Researcher: What is the target, and where is the site?

Modeller: It is a Mur ligase central domain-containing protein from Bacteroidota, possibly just one domain of it. The site is a mostly helical surface with a strand and a loop alongside. Every structure and binding effect described here is computed, not measured.

Researcher: Here is the target sequence: MDKSKTVILGSGVSGIGAVKLAQKKGLDIFLSDSKNIKSETKKLLSKLEVKYEESGHTENLIKDSNEIIISPGIDLRSLIKSKPSLKKKKIISEVEFASRYTNAFIIAVTGTNGKTTTSKLIYHILKNSGFNVGLAGNIGYSFSESIVENQFDYYVLEISSFQLGSYYKF

The starting binder is this nanobody: QVQLQESGGGLVQPGGSLRLSCAASGSLSDEYILGWYRQPPGKQREWVATIIDGSITYYADSVKGRFAISRDNAKNTVYLQMNDLKPEDTAVYYCNAVNQYSNSWGQGTQVTVSS

The predicted pose of the binder on its target:
């Protein structure tokens, strides 16, 4: 049997959005956070019956996975250094994961400066021109959670160029 | 969820100035994207100006250099200063506040530029 577990790294807004989307899609989920998970977040994970660990990433729990979804704040290079068995794993961003579950046309805004203002301007104009458009990423709700809650035809998605760089290196 | 009310419209001669105000009934948090639109007689509503994060402004080409959008957080109010007005600026002007949850419009204020 192939591995069927989806591992999600990080318990912030991005990671929890990915948990909600993955659960809605019937995926077998394990959440791992290198830091302590907030008590309210642990209550949510327990209510959703999602297994998790905190205060570290246990390599044996993570390496036995079909794929790994990382949050934007995770330094993938440092993670691979400390846990070499992850080097060959399929590791994707929340954005890539979530994009599988929407047919929306995605307007991705990236760069060094002005991403937030550019994203907001595009969203403002499209929203008020009658488009069924959502705003997500570093400026709104997690992309994954928005897909759980909405059926938008378009997304304006703010992403950092650092996230794209980290993803492609693996 | 915020309610918006425009004021300051009226009849003005070409080359004149008007200042439009938009008072909000709720807090205009940083998550709101604020702007002005207008609807000329017999035409579709068109974008005029947007203000982001209280200070970063964008304008339609037709009004650049003549119009200025600004925000007073203490007064919970958005302004549109309109200078060097032209007959083609005649329209109903609408204030807009948008975030990922809501899209609020005022009732509009008439601006008429005529000799």
């Amino acid at each position: 049997m192939d591995k069927s577990k989806t591992v999600i790294l990080g318990s912030g807004v991005s990671g929890i959005g990915a948990v909600k989307l993955a659960q809605k899609k019937g995926l077998d989920i394990f959440l791992s956070d290198s830091k302590n998970i907030k008590s309210e977040t642990k209550k949510l994970l327990s209510k959703l019956e999602v297994k998790y660990e905190e205060s570290g990433h246990t390599e044996n729990l993570i390496k036995d996975s079909n794929e790994i979804i990382i949050s934007p704040g995770i330094d993938l290079r440092s993670l691979i250094k400390s846990k070499p068995s992850l080097k060959k794993k399929k590791i994707i961003s929340e954005v890539e994961f979530a994009s599988r579950y929407t047919n929306a046309f995605i307007i991705a805004v990236t760069g060094t400066n002005g991403k937030t203002t550019t994203s907001k301007l595009i969203y403002h104009i499209l929203k008020n021109s009658g488009f069924n458009v959502g705003l997500a990423g570093n400026i709104g709700y997690s992309f994954s959670e928005s897909i759980v809650e909405n059926q938008f035809d378009y997304y304006v998605l703010e992403i950092s160029s650092f996230q794209l760089g980290s993803y492609y290196k693996f | 969820q915020v309610q918006l009310q425009e004021s300051g419209g009226g009849l003005v001669q070409p080359g004149g100035s008007l200042r439009l105000s938009c008072a909000a009934s709720g807090s205009l948090s940083d998550e709101y994207i604020l702007g002005w639109y207008r609807q000329p007689p017999g035409k579709q509503r068109e974008w005029v100006a947007t203000i982001i994060d209280g200070s970063i402004t964008y304008y339609a080409d037709s009004v650049k250099g003549r119009f200025a959008i600004s925000r007073d957080n203490a007064k919970n109010t958005v302004y549109l200063q309109m200078n060097d007005l032209k007959p083609e600026d005649t329209a109903v002007y609408y204030c807009n506040a948008v975030n990922q949850y809501s899209n609020s419009w005022g009732q509009g204020t008439q601006v008429t530029v005529s000799s």

Numbering runs sequentially along each chain, with no antibody scheme. How do the two meet?

Modeller: The binder's three loops, CDR1 to CDR3, and its framework residues Tyr37, Trp47 and Trp105 lie against the target's helical stretch from Thr117 to Asn128. Each step mutates the reference, meaning the best binder so far.

Researcher: If the Leu34Val and Tyr58Asp variant were made, would it lose grip on the target?

Modeller: Yes, its predicted grip loosens, so the start remains the reference. Leu34 in CDR1 only grazes target His124, while Tyr58 in CDR2 rests on target Leu121. The variant has no reliable pose. A carboxylate probably suits that leucine poorly, but either mutation could be responsible.

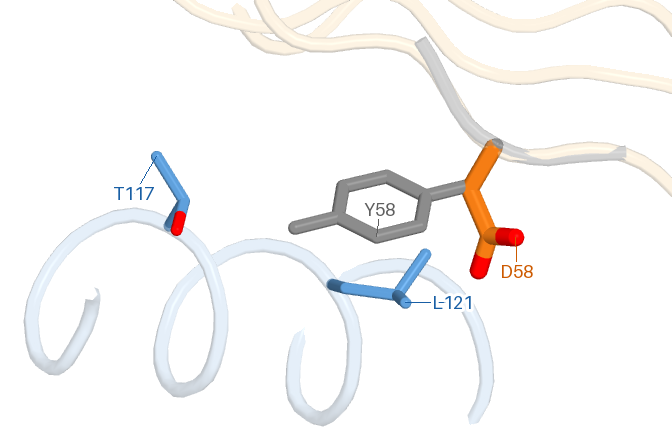
Tyr58Asp is overlaid on the reference pose, with the old side chain gray, the new one orange, and target Thr117 and Leu121 blue. Dashes in these pictures mark polar contacts in a single prediction; the text follows the consensus of the predictions, so the two can differ.

Researcher: Which direction does binding move with Asn96Lys and Gln100Phe?

Modeller: Sharply downward, in the prediction. In CDR3, Asn96 hydrogen-bonds to target His124 and Asn128, and Gln100 brushes target Tyr123 and Tyr141. A long, charged lysine may be unable to replace those bonds, though the variant cannot be placed confidently and the two effects are entangled.

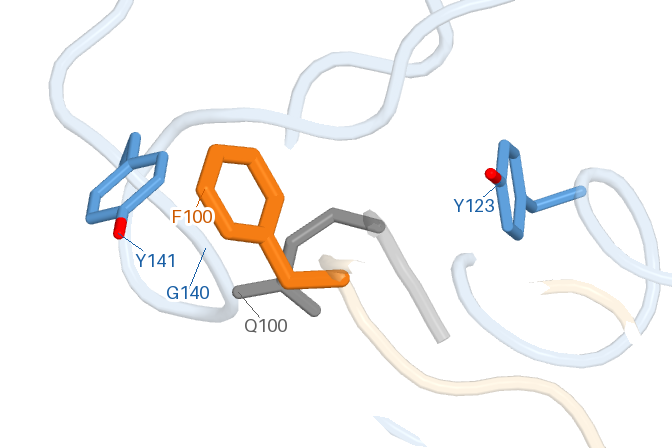
Gln100Phe is overlaid on the reference pose beside target Tyr123, Gly140 and Tyr141.

Researcher: Is Ile33Leu with Ile52Leu favourable or unfavourable for binding?

Modeller: Strongly unfavourable, as modelled. Ile33 in CDR1 lies against target Lys120, Tyr123 and His124, and Ile52 in CDR2 against target Thr117, Lys120 and Leu121. No dependable pose emerges afterwards. Leucine is similarly hydrophobic but branches farther from the backbone, so shape seems to matter at one or both positions.

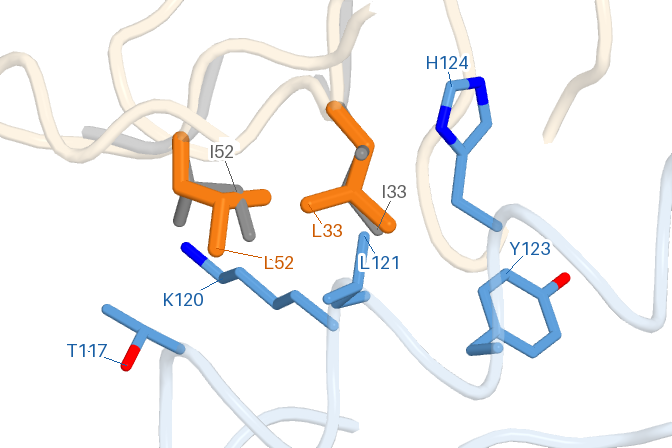
Ile33Leu and Ile52Leu are overlaid on the reference pose near target Thr117, Lys120, Leu121, Tyr123 and His124.

Researcher: The Asn99Asp variant and the reference bind about equally. True or false?

Modeller: False; the variant is predicted to bind worse. Asn99 in CDR3 hardly reaches target Tyr123. Aspartate keeps its size and adds a negative charge, and the pose becomes uncertain. That faint contact does not explain the loss.

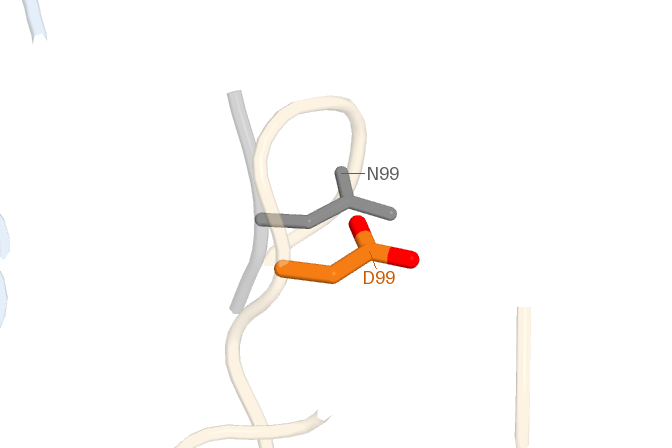
Asn99Asp is shown with no target residue close enough to draw.

Researcher: Would Gly35Thr with Tyr101Arg cost the binder its grip?

Modeller: Its computed grip loosens greatly. Gly35 in CDR1 just meets target His124, while Tyr101 in CDR3 has no lasting target contact. Threonine may crowd a spot where glycine has no side chain, but there is no trustworthy pose to confirm it.

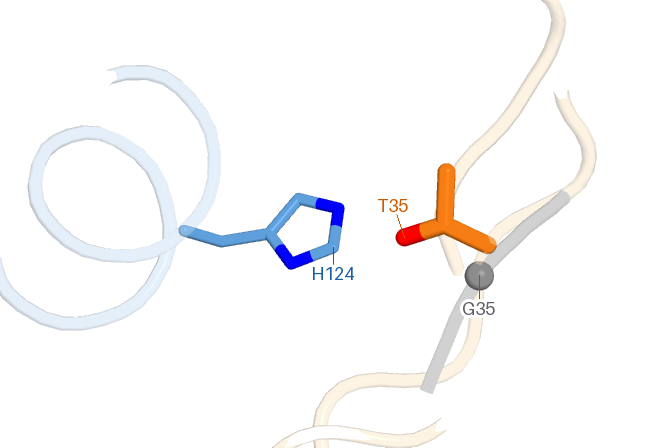
Gly35Thr is shown beside target His124.

Researcher: Which way does binding go with Ile52Val and Tyr58Met?

Modeller: Far downward, by prediction. Both original CDR2 residues touch target Leu121, and Ile52 also meets target Thr117 and Lys120. The pair removes a methyl group and trades a rigid ring for a flexible chain. The variant's placement is unresolved, and this step cannot apportion the loss.

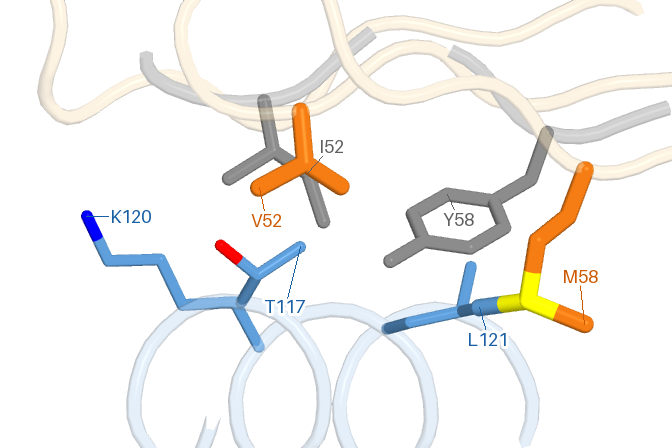
Ile52Val and Tyr58Met appear with target Thr117, Lys120 and Leu121.

Researcher: State whether Leu34Gln with Tyr58Ile is favourable or unfavourable.

Modeller: Very unfavourable for predicted binding, with no settled pose. Isoleucine cannot offer the flat face that Tyr58 presents to target Leu121. Leu34 scarcely meets the target, but a polar glutamine there might disturb the nanobody's own packing.

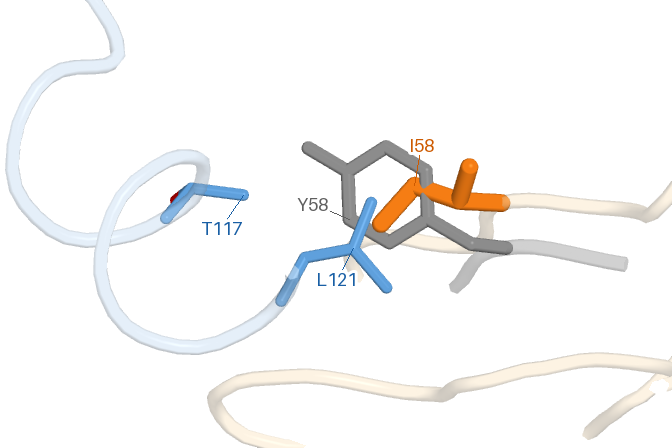
Tyr58Ile appears with target Thr117 and Leu121.

Researcher: With Gln100Leu and Tyr101Arg, binding about equals that of the reference, still the starting design. True or false?

Modeller: False; the variant is predicted to bind better and becomes the reference. Where Gln100 only skims target Tyr123 and Tyr141, Leu100 nestles against target Leu135 on the strand and Tyr141 in the loop. Position 101 has no steady contact before or after. The new hydrophobic packing is the likelier cause, although neither mutation is isolated.

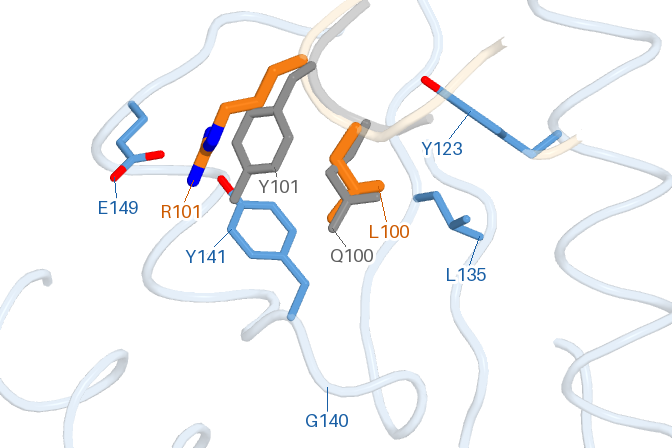
Gln100Leu and Tyr101Arg appear with target Tyr123, Leu135, Gly140, Tyr141 and Glu149.

Researcher: If Leu100Phe were made next, would the binder lose grip?

Modeller: Yes, its modelled grip loosens greatly, so Leu100 stays. Leucine fits against target Leu135 and Tyr141, whereas phenylalanine leaves no convincing pose. Both are hydrophobic, which suggests that the ring is too bulky or rigid for this patch.

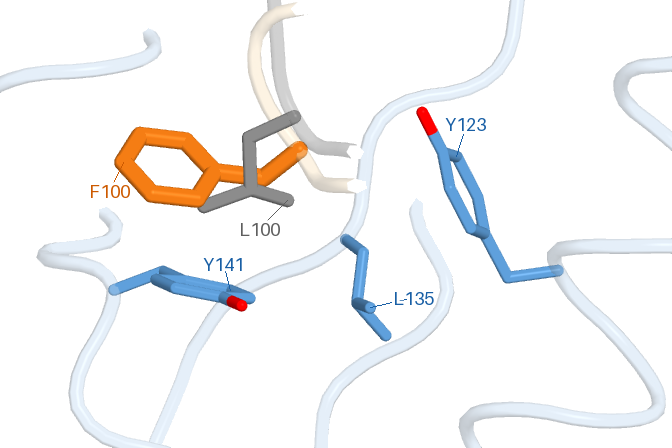
Leu100Phe is drawn with target Tyr123, Leu135 and Tyr141.

Researcher: Which direction does binding move with Ile52Val and Ile56Thr?

Modeller: Upward in the prediction, and both enter the reference. Val52 keeps target Thr117 and Lys120 but lets go of Leu121. Thr56 in CDR2 touches target Thr117 as isoleucine does, and binder Tyr58 now leans on Thr117 too. Smaller side chains may let CDR2 settle around that threonine. Since valine is acceptable here, Tyr58Met looks the likelier culprit in the earlier pairing.

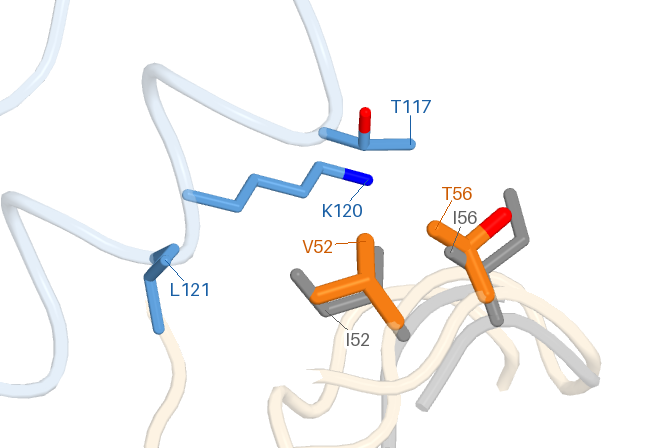
Ile52Val and Ile56Thr are drawn with target Thr117, Lys120 and Leu121.

Researcher: Is Val98Leu favourable or unfavourable?

Modeller: Favourable for computed binding, and it joins the reference. Val98 in CDR3 contacts target Tyr123 and His124; leucine keeps both and extends to target Lys127. Binder Leu100 also gains packing against target Tyr123. The extra reach probably fills space along the helix, where even lysine offers a hydrocarbon stem to lean on.

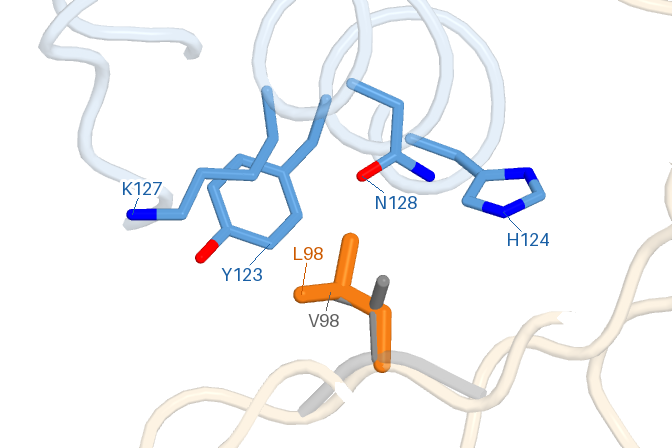
Val98Leu is drawn with target Tyr123, His124, Lys127 and Asn128.

Researcher: Leu98Ile with Leu100Phe leaves binding about the same. True or false?

Modeller: False; predicted binding is far worse, and both leucines stay. Between them they cover target Tyr123, His124, Lys127, Leu135 and Tyr141, while the variant has no reliable placement. Leu100Phe is already harmful alone, so the effect of isoleucine remains unknown.

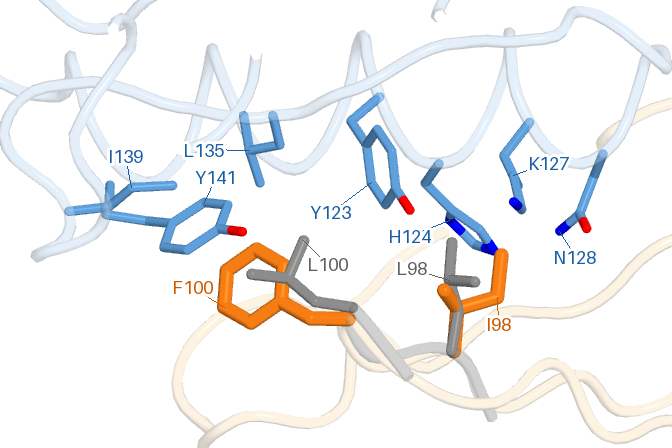
Leu98Ile and Leu100Phe are shown among target residues including Tyr123, His124, Lys127, Leu135 and Tyr141.

Researcher: Would a variant with Gly35Glu and Thr50Tyr lose grip?

Modeller: Yes, a much looser grip is expected. Thr50 in CDR2 sits against target Leu121 and His124 and hydrogen-bonds to the histidine, which binder Gly35 also borders. Both replacements are much larger, so crowding is plausible, though the new pose is too uncertain to show it.

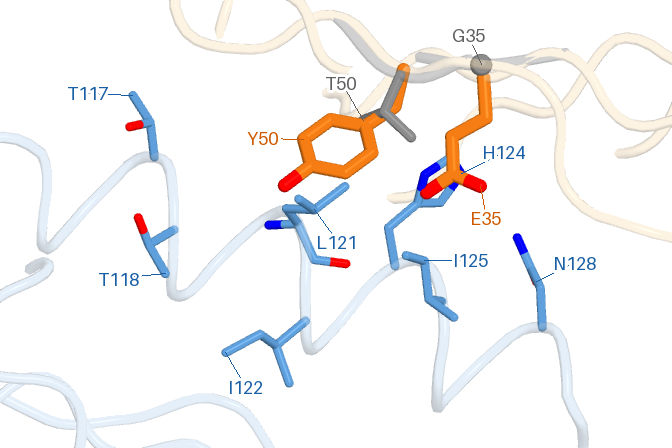
Thr50Tyr and Gly35Glu are overlaid on the reference pose near target residues including Leu121, His124, Ile125 and Asn128.

Researcher: Where does binding move with Tyr58Leu?

Modeller: Steeply downward, as computed. In the reference, Tyr58 lies against target Thr117 and Leu121 and hydrogen-bonds to Thr117. Leucine keeps only Leu121, and binder Trp47 loses its own contact with that residue. Binder Val52 gains target Leu121, and binder Asp53 gains a hydrogen bond to target Thr117, but these apparently cannot compensate. Tyrosine's combination of ring and hydroxyl seems important.

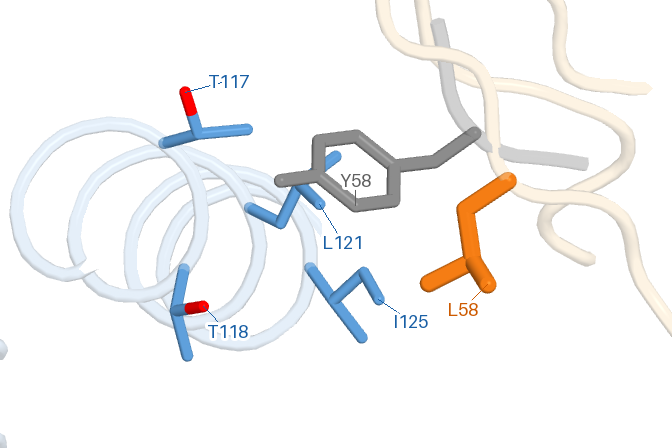
Tyr58Leu is shown with target Thr117, Thr118, Leu121 and Ile125.

Researcher: State whether Val52Ala with Tyr58Ser is favourable or unfavourable.

Modeller: Highly unfavourable, by prediction. Ala52 retains target Lys120 and Ser58 retains target Leu121, but both lose target Thr117. Binder Tyr37 also loses its hydrogen bond to the backbone of target His124. These side chains are probably too short; serine has a hydroxyl but lacks tyrosine's reach.

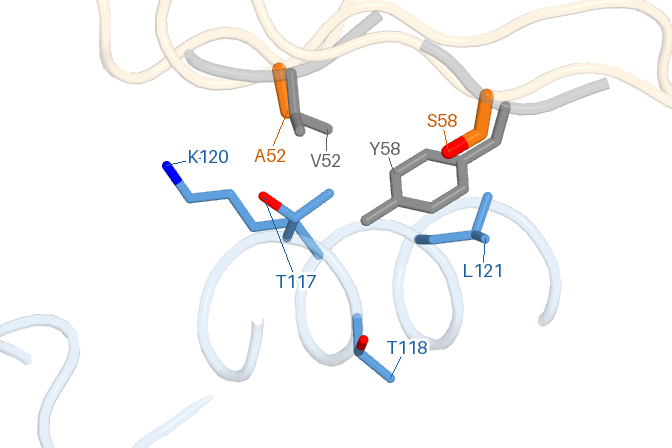
Tyr58Ser and Val52Ala are shown with target Thr117, Thr118, Lys120 and Leu121.

Researcher: The Ile33Leu and Asn103Leu variant binds about as well as the reference. True or false?

Modeller: False; it is modelled to bind far worse, with no clear pose. Asn103 in CDR3 hydrogen-bonds to target Asn128, which a leucine side chain cannot do. Ile33Leu may also upset the fit against target Lys120, Tyr123 and His124. Either could account for the drop.

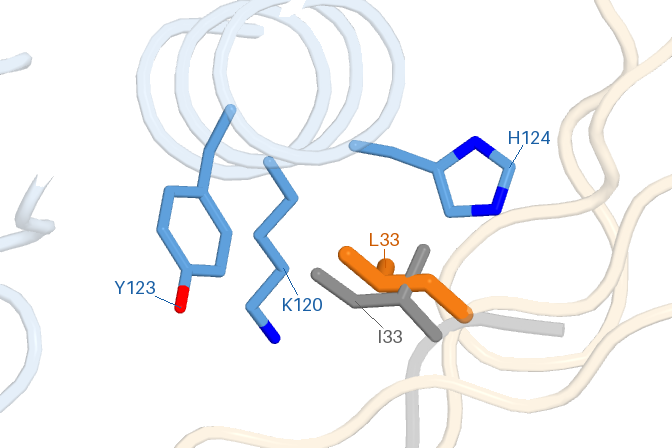
Ile33Leu appears beside target Lys120, Tyr123 and His124.

Researcher: If Asn96His were made, would the binder lose grip?

Modeller: Yes, its predicted grip loosens severely. Asn96 bridges target His124 and Asn128 with hydrogen bonds, and the variant has no dependable pose. Histidine can also form such bonds, so the compact amide's geometry probably matters, consistent with the earlier lysine variant.

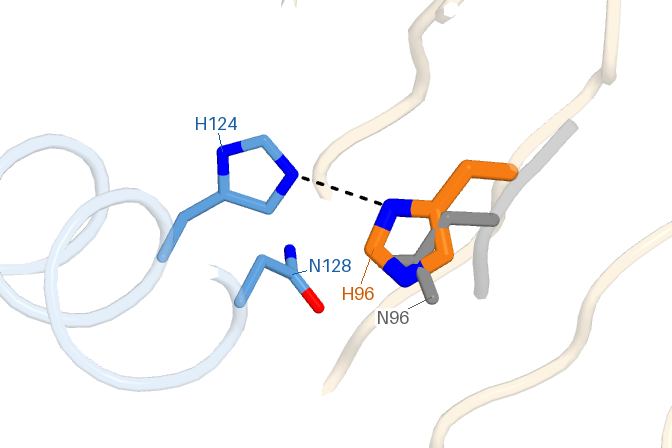
Asn96His appears beside target His124 and Asn128.

Researcher: Which direction does binding take with Val52Leu and Asn99Ser?

Modeller: Far downward, as modelled. Leu52 still meets target Thr117 and Lys120, and Ser99 grazes target Tyr123 as asparagine does. However, binder Trp47 loses target Leu121, and binder Tyr58 loses its hydrogen bond to target Thr117. Leucine may displace its neighbours, though serine could contribute.

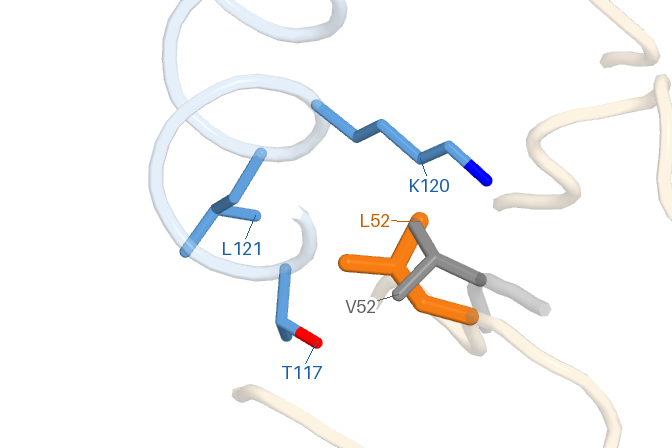
Val52Leu appears beside target Thr117, Lys120 and Leu121.

Researcher: Which design is best overall?

Modeller: The one carrying Ile52Val, Ile56Thr, Val98Leu, Gln100Leu and Tyr101Arg. It is predicted to bind far better than the start, with moderate confidence in its interface.

Its sequence is: QVQLQESGGGLVQPGGSLRLSCAASGSLSDEYILGWYRQPPGKQREWVATIVDGSTTYYADSVKGRFAISRDNAKNTVYLQMNDLKPEDTAVYYCNALNLRSNSWGQGTQVTVSS

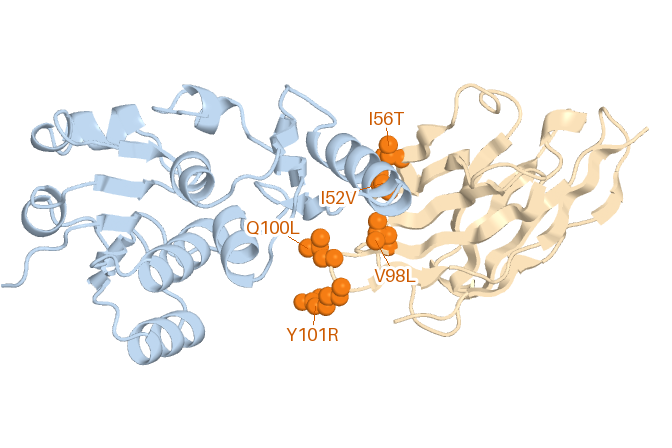
The final complex shows the target in pale blue, the binder in pale orange, and side chains that differ from the start as orange spheres.

Researcher: What does this target want from a binder?

Modeller: The predictions favour closely fitted packing along the helix, secured by polar contacts. Around target His124 and Asn128, that means hydrogen bonds from binder Tyr37, Thr50, Asn96 and Asn103, with the clearest evidence for asparagine at 96. At the other end, it means binder Tyr58 spanning target Thr117 and Leu121, alongside compact, beta-branched Val52 and Thr56.

In CDR3 they favour leucine at 98, reaching target Lys127, and at 100, covering target Tyr123, Leu135 and Tyr141. Binder Ile33, Trp47 and Trp105 add packing, and Asp53 forms a salt bridge with target Lys120, although no step varies those last three.

They argue against phenylalanine at binder position 100, larger residues at 96 and replacing Tyr58, and less strongly against aspartate at 99. Leucine at 33, 52 or 103, added bulk at 35 or 50, and replacing Leu34 also look risky, but that evidence comes only from paired mutations.